# Fitting a nanobody to an InsJ-like helix-turn-helix domain

How does a binder cover hydrophobic side chains when a carboxylate, a tyrosine hydroxyl and backbone groups among them still need hydrogen-bond partners? That was the problem posed by this mostly helical site on the insertion element IS150 protein InsJ-like helix-turn-helix domain-containing protein from Bacillota. Every structure and binding verdict here came from computation, with nothing measured experimentally.

Target: MDIGRTTTFDERVSVVEDCIANDHNYAVMAKKHKVSYQQVYTWVKKYEKNGVEALKDHRGRTKPVEEMSELEKLRYENRMLKAEKLQQQMEIDFLKKSKR

Starting nanobody: QVQLQESGGGLVQAGGSLRLSCAASGRITSNYVIGWFRQAPGKEREFVAAVRLSDGTTYNADSVKGRFTISRDNAKNTVSLQMNSLKPEDTAVYYCAASLSLSESESFYLYWGQGTQVTVSS

Modelled complex:
């Protein structure tokens, strides 16, 4: 159910499509697509950062969401959110310059 | 899972107008962005314009701003590119493409059409 597994490129695209359409609800998507929370989160963030090529790496190496403690999940999310904030700020600065 | 088909290309005189259409089929939803890219002979493919299907937000490349207008018709699953005041340097193969992000970078576009030729004579 909510376990990490090997996935195909097409599956990862489908999960990313669905997650974005559902307001980035990673937990719901993980349960729906029977993949780990970390897999969904990582795939969406890789796509949003680097595009389609980031999804062609098919190996899912994170442990299943059901096996993660709440502390492990929160630490993972915190690390990823901090990295994401930095990247988003750099992208915002770029877009402000290119709209001039 | 998404198929895109361009139409409306052709030969037109400088100063003229042309309207391209992109028909989307398959598993396309309102969360997609449809964009147009073009590639002139001997040049790299470049971004032209994009529209998000859910809310109609658009973004145009500076080189076509004020001349090209992208619009959507969600009922028909089509996106149009109205090209006015055409110049010889607009001559290119025009591609429509689908992405989950509003971006000028082709690396975010998951699905691509086959392209339609636009030729602007001087």
């Amino acid at each position: 159910m909510d376990i990490g597994r090997t996935t195909t490129f097409d599956e990862r695209v489908s999960v990313v499509e669905d997650c974005i359409a559902n307001d980035h609800n990673y937990a719901v998507m993980a349960k729906k697509h029977k993949v780990s929370y970390q897999q969904v989160y990582t795939w969406v963030k890789k796509y949003e950062k680097n595009g389609v090529e980031a999804l062609k790496d098919h190996r899912g190496r994170t442990k299943p969401v059901e096996e993660m403690s709440e502390l492990e999940k929160l630490r993972y999310e915190n690390r990823m959110l901090k990295a994401e904030k930095l990247q988003q700020q750099m992208e915002i600065d770029f877009l402000k310059k290119s709209k001039r | 899972q998404v198929q895109l088909q361009e139409s409306g290309g052709g030969l037109v005189q400088a100063g003229g107008s042309l309207r391209l259409s992109c028909a989307a089929s398959g598993r396309i939803t309102s969360n997609y962005v449809i964009g147009w890219f073009r590639q002139a002979p001997g040049k790299e493919r470049e971004f032209v314009a994009a529209v998000r299907l859910s809310d109609g937000t658009t973004y145009n490349a500076d080189s076509v701003k004020g001349r090209f207008t992208i619009s959507r018709d969600n009922a028909k699953n089509t996106v149009s590119l109205q090209m006015n005041s055409l110049k010889p340097e607009d001559t290119a193969v025009y591609y429509c493409a689908a992405s989950l992000s509003l971006s000028e970078s082709e690396s975010f576009y998951l699905y691509w059409g086959q392209g339609t030729q636009v030729t602007v004579s001087s």

Numbering runs sequentially along each chain rather than following an antibody scheme. All mutations were in the nanobody.

## 1. N31L/S99E

Asn31 in CDR1 grazed target Glu17, Ile20 and Ala21, while Ser99 in CDR3 hydrogen-bonded to target Tyr47. The pair was predicted to weaken binding, so the starting design remained the current lead. No reliable pose emerged; glutamate may have been too long to replace serine's hydrogen bond.

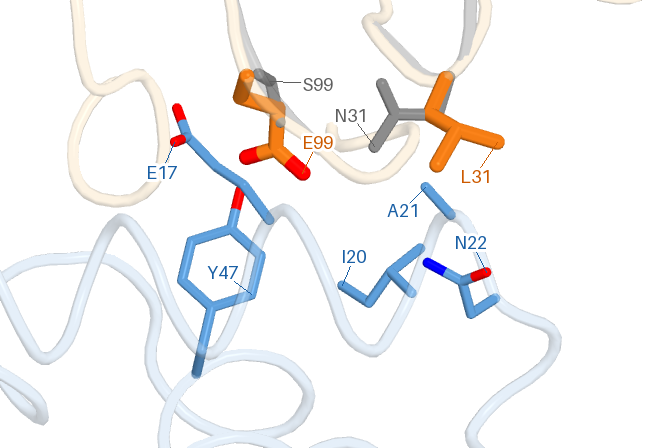
N31L/S99E overlaid on the earlier pose near target Glu17, Ala21 and Tyr47, with old side chains gray, new ones orange and target residues blue. The close-ups each come from a single predicted structure, whose polar contacts are dashed; some don't hold up in repeat predictions, and the text doesn't count them.

## 2. S107K/L110I

In CDR3, Ser107 shared a backbone hydrogen bond with target Val52, and Leu110 lay against target Tyr47 and Val52. Predicted affinity rose sharply, and both mutations were carried forward.

Lys107 kept that bond, added one to the target's Lys49 backbone and met target Asn50. Ile110 additionally reached target Phe9 and Val13. Either gain may have outweighed the loss of binder Phe108's contact with Asn50 and binder Tyr111's hydrogen bond to target Glu17.

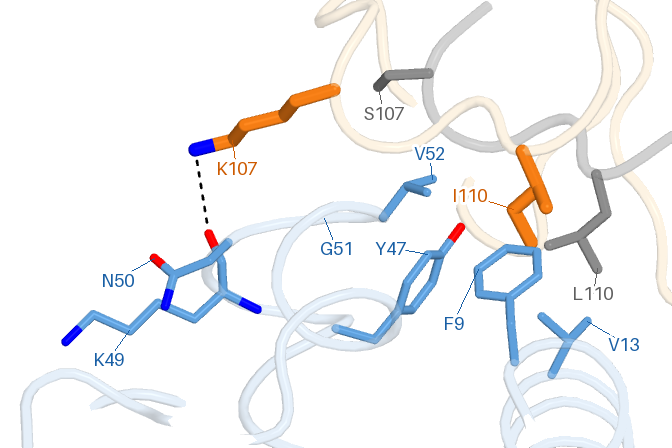
S107K/L110I beside target Phe9, Val13, Tyr47, Lys49, Asn50 and Val52.

## 3. N31Q/Y109W

Asn31 skimmed target Glu17 and Ala21, and Tyr109 in CDR3 brushed target Val52. This variant was a far poorer predicted binder. Gln31 settled against Ala21 and Trp109 remained peripheral, so the contacts did not explain the drop.

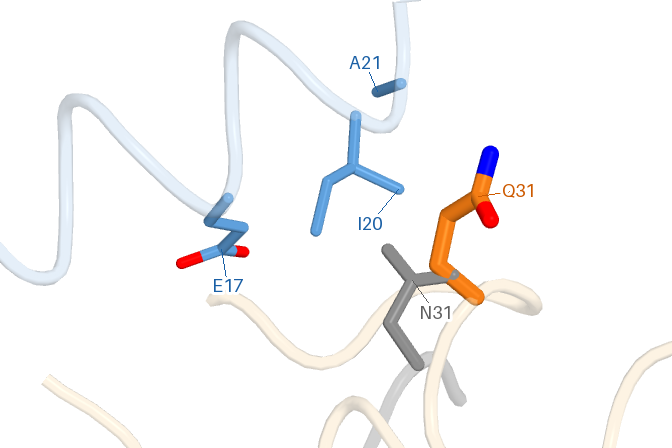
N31Q near target Glu17, Ile20 and Ala21.

## 4. S101D/I110S

Ser101 in CDR3 lightly touched target Tyr47, whereas Ile110 covered target Phe9, Val13, Tyr47 and Val52. Predicted binding was much weaker, with no dependable pose. Serine probably covered that hydrophobic patch poorly, although the new aspartate could also have contributed.

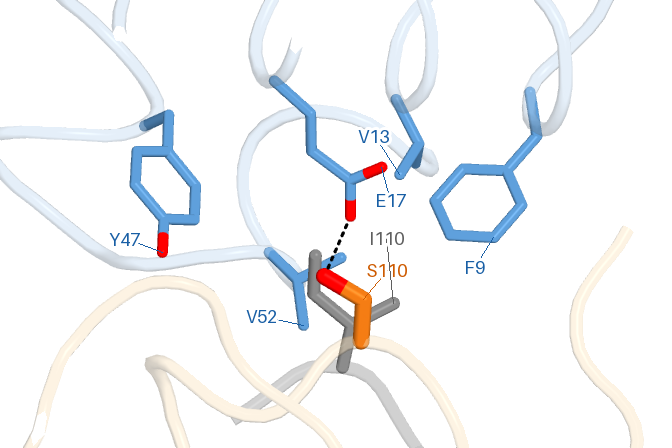
I110S among target Phe9, Val13, Tyr47 and Val52.

## 5. N31D/S103I

Asn31 sat at the fringe of target Glu17 and Ala21; Ser103 in CDR3 had no steady partner. Predicted affinity fell steeply. The pose shifted, with Asp31 grazing Ala21 and Ile103 unengaged. Binder Leu100 lost target Val16, while binder Tyr111 regained its Glu17 bond. These changes offered no clear cause.

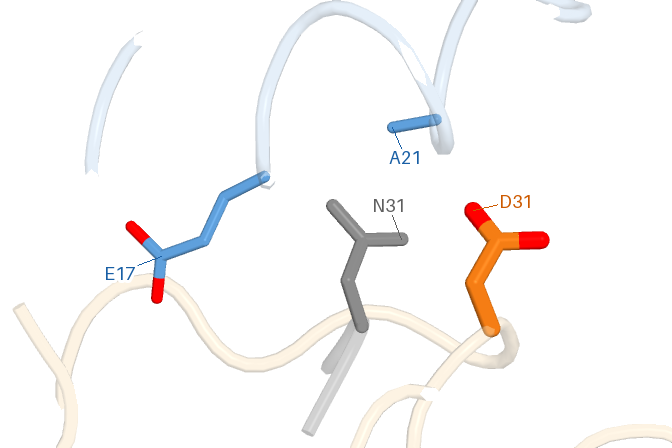
N31D beside target Glu17 and Ala21.

## 6. Y32Q/E104W

Tyr32 in CDR1 both rested against and hydrogen-bonded to target Glu17; Glu104 in CDR3 made no lasting contact. The combination was predicted to be strongly deleterious and gave no trustworthy pose. Glutamine can donate a hydrogen bond, but perhaps could not replace the ring's reach and packing.

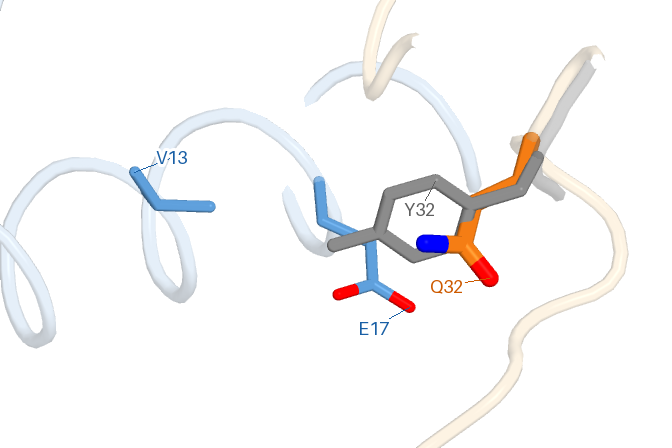
Y32Q overlaid on the earlier pose near target Val13 and Glu17.

## 7. Y59L/S103Y

Neither Tyr59 in CDR2 nor Ser103 consistently touched the target. Predicted binding was far weaker, and the complex could not be placed reliably. No lost contact explained this, though an altered loop conformation was possible.

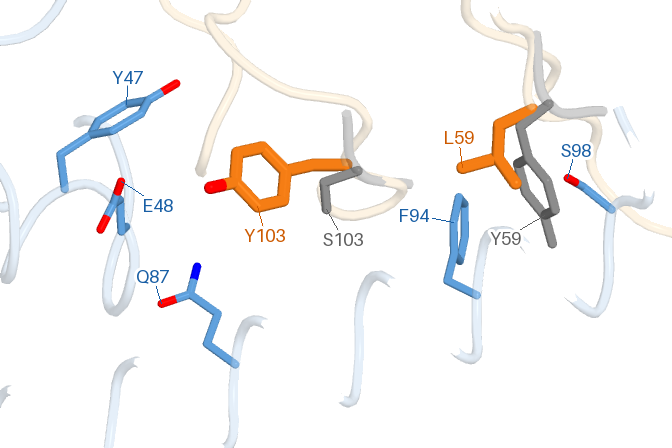
Y59L/S103Y overlaid on the earlier pose with target Tyr47, Glu48 and Phe94.

## 8. L102Y/K107Y

Leu102 in CDR3 lacked a steady partner, while Lys107 engaged target Lys49, Asn50 and Val52. These mutations were predicted to weaken binding greatly. No convincing pose remained; tyrosine may have been unable to reproduce flexible lysine's bond to the Lys49 backbone.

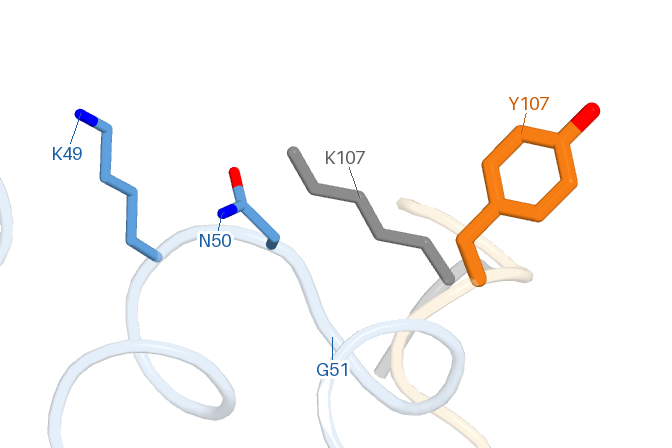
K107Y overlaid on the earlier pose beside target Lys49, Asn50 and Gly51.

## 9. L100Y/I110F

Leu100 in CDR3 contacted target Val16, Glu17 and Tyr47, also bonding to Tyr47 through its backbone. Ile110 occupied the neighboring hydrophobic patch. Predicted affinity dropped sharply, leaving the pose uncertain. Two aromatic rings may have crowded surfaces that accommodated aliphatic chains.

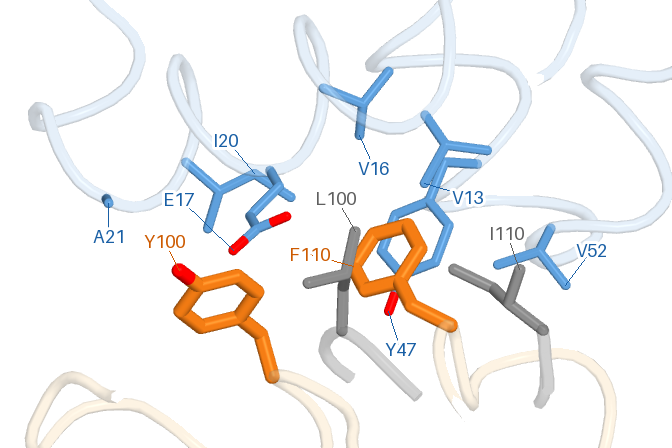
L100Y/I110F around target Val13, Glu17, Ile20, Tyr47 and Val52.

## 10. L102V/F108K

Leu102 was unengaged, but Phe108 lay across target Tyr47, Glu48, Lys49 and Gly51, with a backbone hydrogen bond to Tyr47. The result was a much poorer predicted binder without a reliable pose. Lysine plausibly lacked the flat surface needed to cover this helix end.

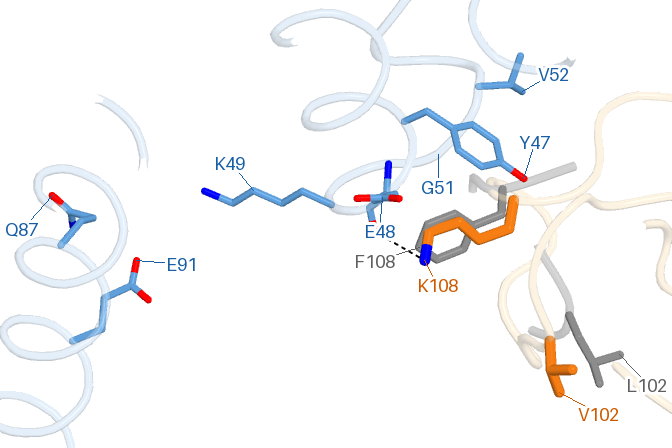
L102V/F108K with target Tyr47, Glu48, Lys49 and Gln87.

## 11. N31K/I110T

Asn31 made glancing contact with target Glu17 and Ala21, and Ile110 sat against target Phe9, Val13, Tyr47 and Val52. The pair was predicted to be highly deleterious, and no pose was secure. Threonine kept isoleucine's branching but was perhaps too small and polar; Lys31's effect could not be separated.

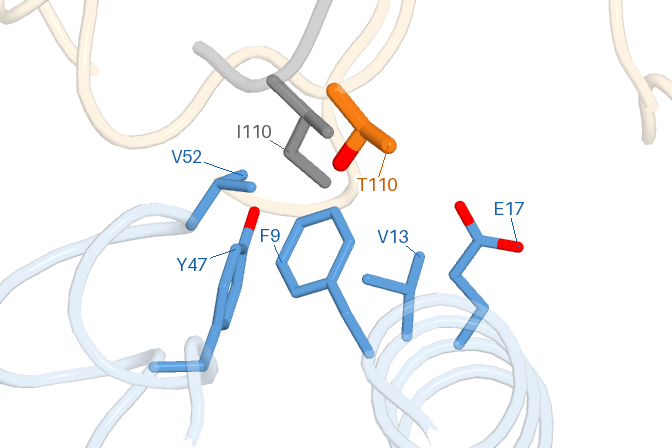
I110T near target Phe9, Val13, Tyr47 and Val52.

## 12. Y59Q/L102V

Tyr59 and Leu102 both lacked stable target contacts. Their replacement was predicted to be neutral, and the current lead stayed. Gln59 reached target Lys97 and Val102 met target Phe94, without evident benefit. Tolerance of L102V here suggested that F108K was the larger problem in variant 10.

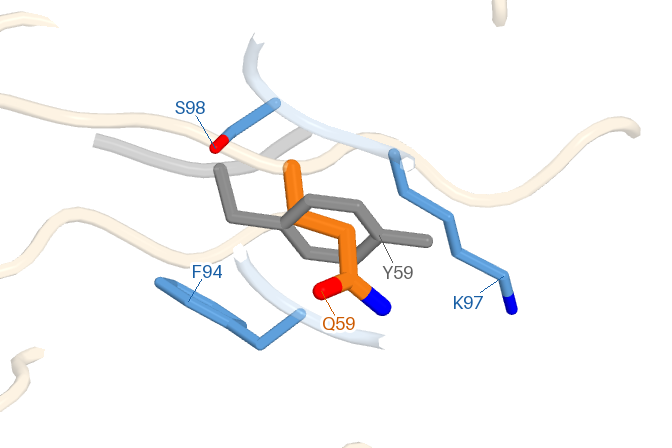
Y59Q beside target Phe94, Lys97 and Ser98.

## 13. I110L/Y111W

Ile110 spanned target Phe9, Val13, Tyr47 and Val52, while Tyr111 only brushed target Asp10 and Val13. Predicted affinity fell. In a shifted pose, Trp111 leaned on Val13, and Leu110 kept the patch except for Phe9. This fitted a preference for isoleucine's shape, though tryptophan could also have been responsible.

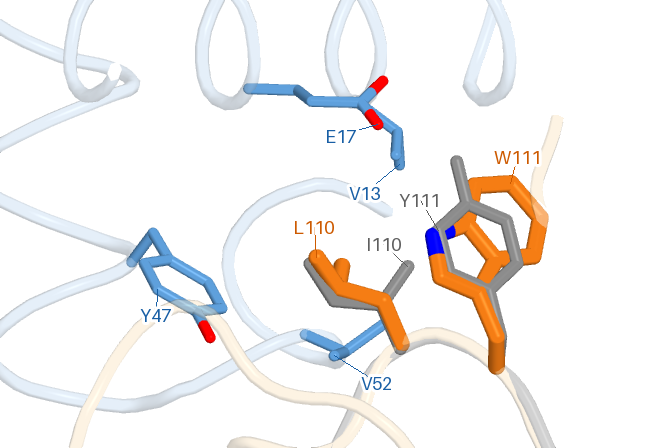
I110L/Y111W near target Val13, Tyr47 and Val52, with the old binder overlaid on the new pose.

## 14. Y32K/S99H

Tyr32 and Ser99 hydrogen-bonded to target Glu17 and Tyr47, respectively. Predicted binding became much weaker, with no credible pose. Lysine's charge could complement Glu17 in principle, but the geometry of the original bonds may have mattered more.

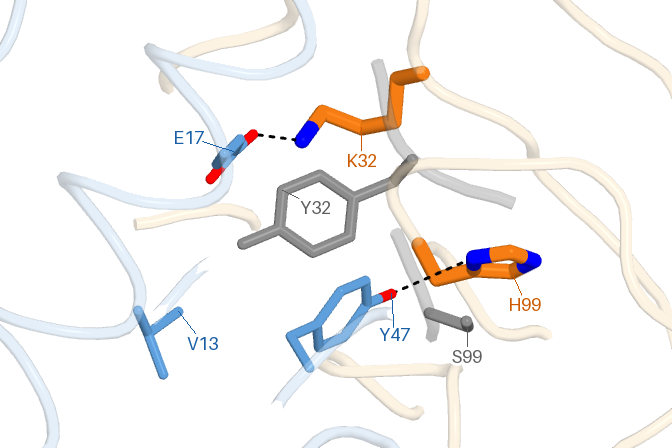
Y32K/S99H beside target Val13, Glu17 and Tyr47.

## 15. T58P/L100H

Thr58 in CDR2 had no persistent contact; Leu100 rested on target Val16, Glu17 and Tyr47. The variant was a far poorer predicted binder and could not be confidently placed. Histidine may have been too polar there, or proline may have distorted CDR2.

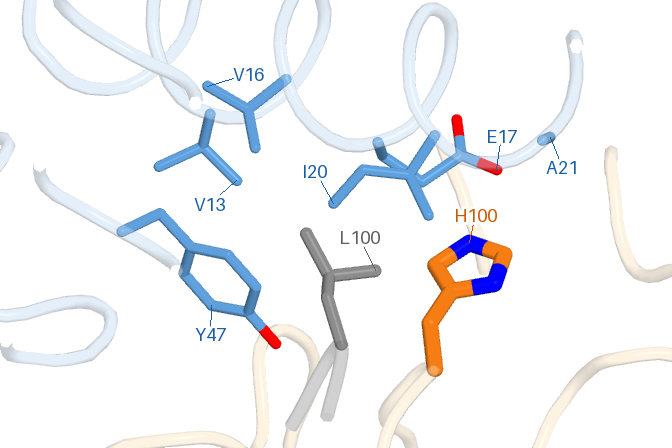
L100H among target Val16, Glu17, Ile20 and Tyr47.

## 16. Y59D/L100M

Tyr59 had no steady partner, while Leu100 touched target Val16, Glu17 and Tyr47. The mutations were predicted to strengthen binding, making this the current lead.

Asp59 stayed unengaged. As the pose shifted, Met100 exchanged Val16 for target Ile20 and kept its backbone bond to Tyr47. Binder Ile110 and Tyr111 closed against Glu17, with Tyr111 hydrogen-bonding to it again. Methionine's flexibility may have allowed this fit, although neither mutation was tested alone.

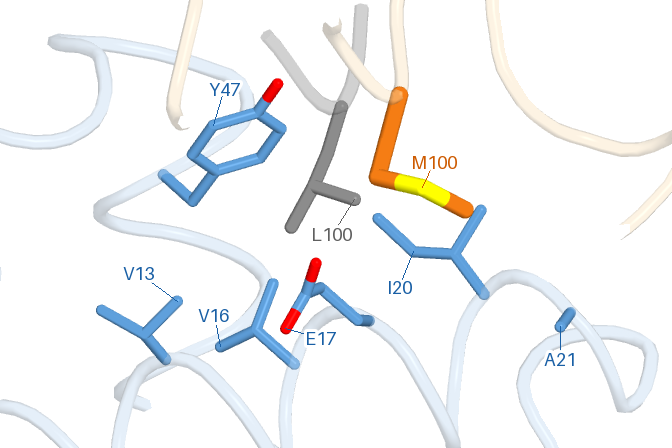
L100M among target Val16, Glu17, Ile20 and Tyr47.

## 17. N31F/F108W

Asn31 now rested on target Ala21, and Phe108 still covered target Tyr47, Glu48, Lys49 and Gly51. Predicted affinity fell substantially, and no dependable pose emerged. Either larger side chain could have exceeded the available room.

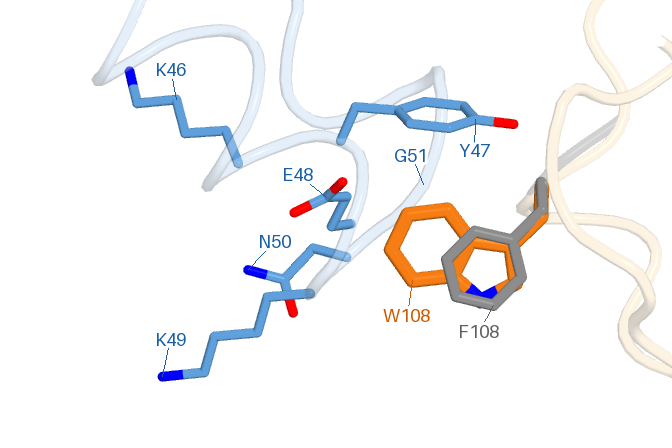
F108W overlaid on the earlier pose near target Tyr47, Glu48, Lys49 and Gly51.

## 18. N31D/S101V

Asn31 contacted target Ala21, and Ser101 grazed target Tyr47. This pair was predicted to be beneficial and was carried forward. The pose shifted, with Asp31 still on Ala21 and Val101 brushing target Tyr47 and Glu48.

Those contacts explained little, though valine might have steadied CDR3. N31D had also appeared in the much weaker predicted binder of variant 5, so the accompanying mutations seemed to matter.

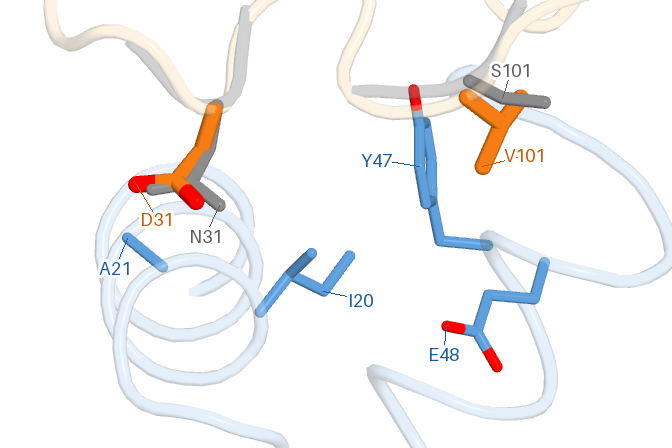
N31D/S101V near target Ile20, Ala21, Tyr47 and Glu48.

## 19. S99L/Y109I

Ser99 hydrogen-bonded to target Tyr47, while Tyr109 skimmed target Val52. Predicted binding was far weaker, without a reliable pose, and the current lead was retained. Leucine added bulk and removed a hydroxyl, plausibly disrupting the fit at Tyr47, though Ile109 could have contributed.

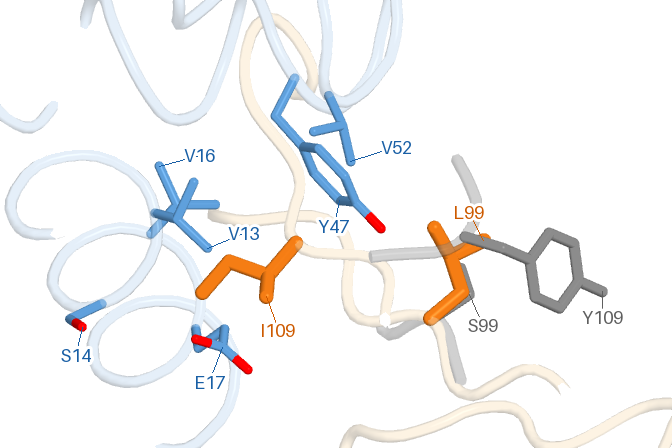
S99L/Y109I overlaid on the earlier pose near target Glu17, Tyr47 and Val52.

## What the predictions favored

Variant 18 was the best overall, carrying N31D/Y59D/L100M/S101V/S107K/L110I. It was a far better predicted binder than the starting nanobody, with a confidently modelled interface.

Final nanobody: QVQLQESGGGLVQAGGSLRLSCAASGRITSDYVIGWFRQAPGKEREFVAAVRLSDGTTDNADSVKGRFTISRDNAKNTVSLQMNSLKPEDTAVYYCAASMVLSESEKFYIYWGQGTQVTVSS

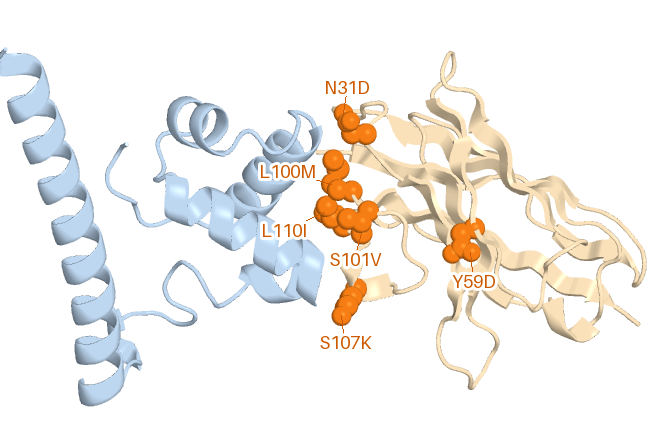
The final complex, with the target pale blue, the binder pale orange and side chains differing from the start as orange spheres.

The predictions favored a CDR3 gathered around target Tyr47: a small hydroxyl-bearing residue at binder position 99, a flexible nonpolar chain at 100, phenylalanine at 108, and isoleucine at 110 bridging to target Val13 and Val52. Binder Lys107 lay along target Asn50 and Gly51 while pairing backbones with Val52. Binder Tyr32 and Tyr111 gave target Glu17 both packing and hydrogen bonds, and binder Asp31 rested on target Ala21.

The predictions argued against larger residues at 99, rings at 100, polar or aromatic residues at 110, and the replacements tried for Tyr32, Ser103, Lys107 and Phe108. Because mutations came in pairs, each preference remained an inference. Overall, the models favored closely fitted hydrophobic side chains, with hydrogen-bond partners preserved for target Glu17 and Tyr47.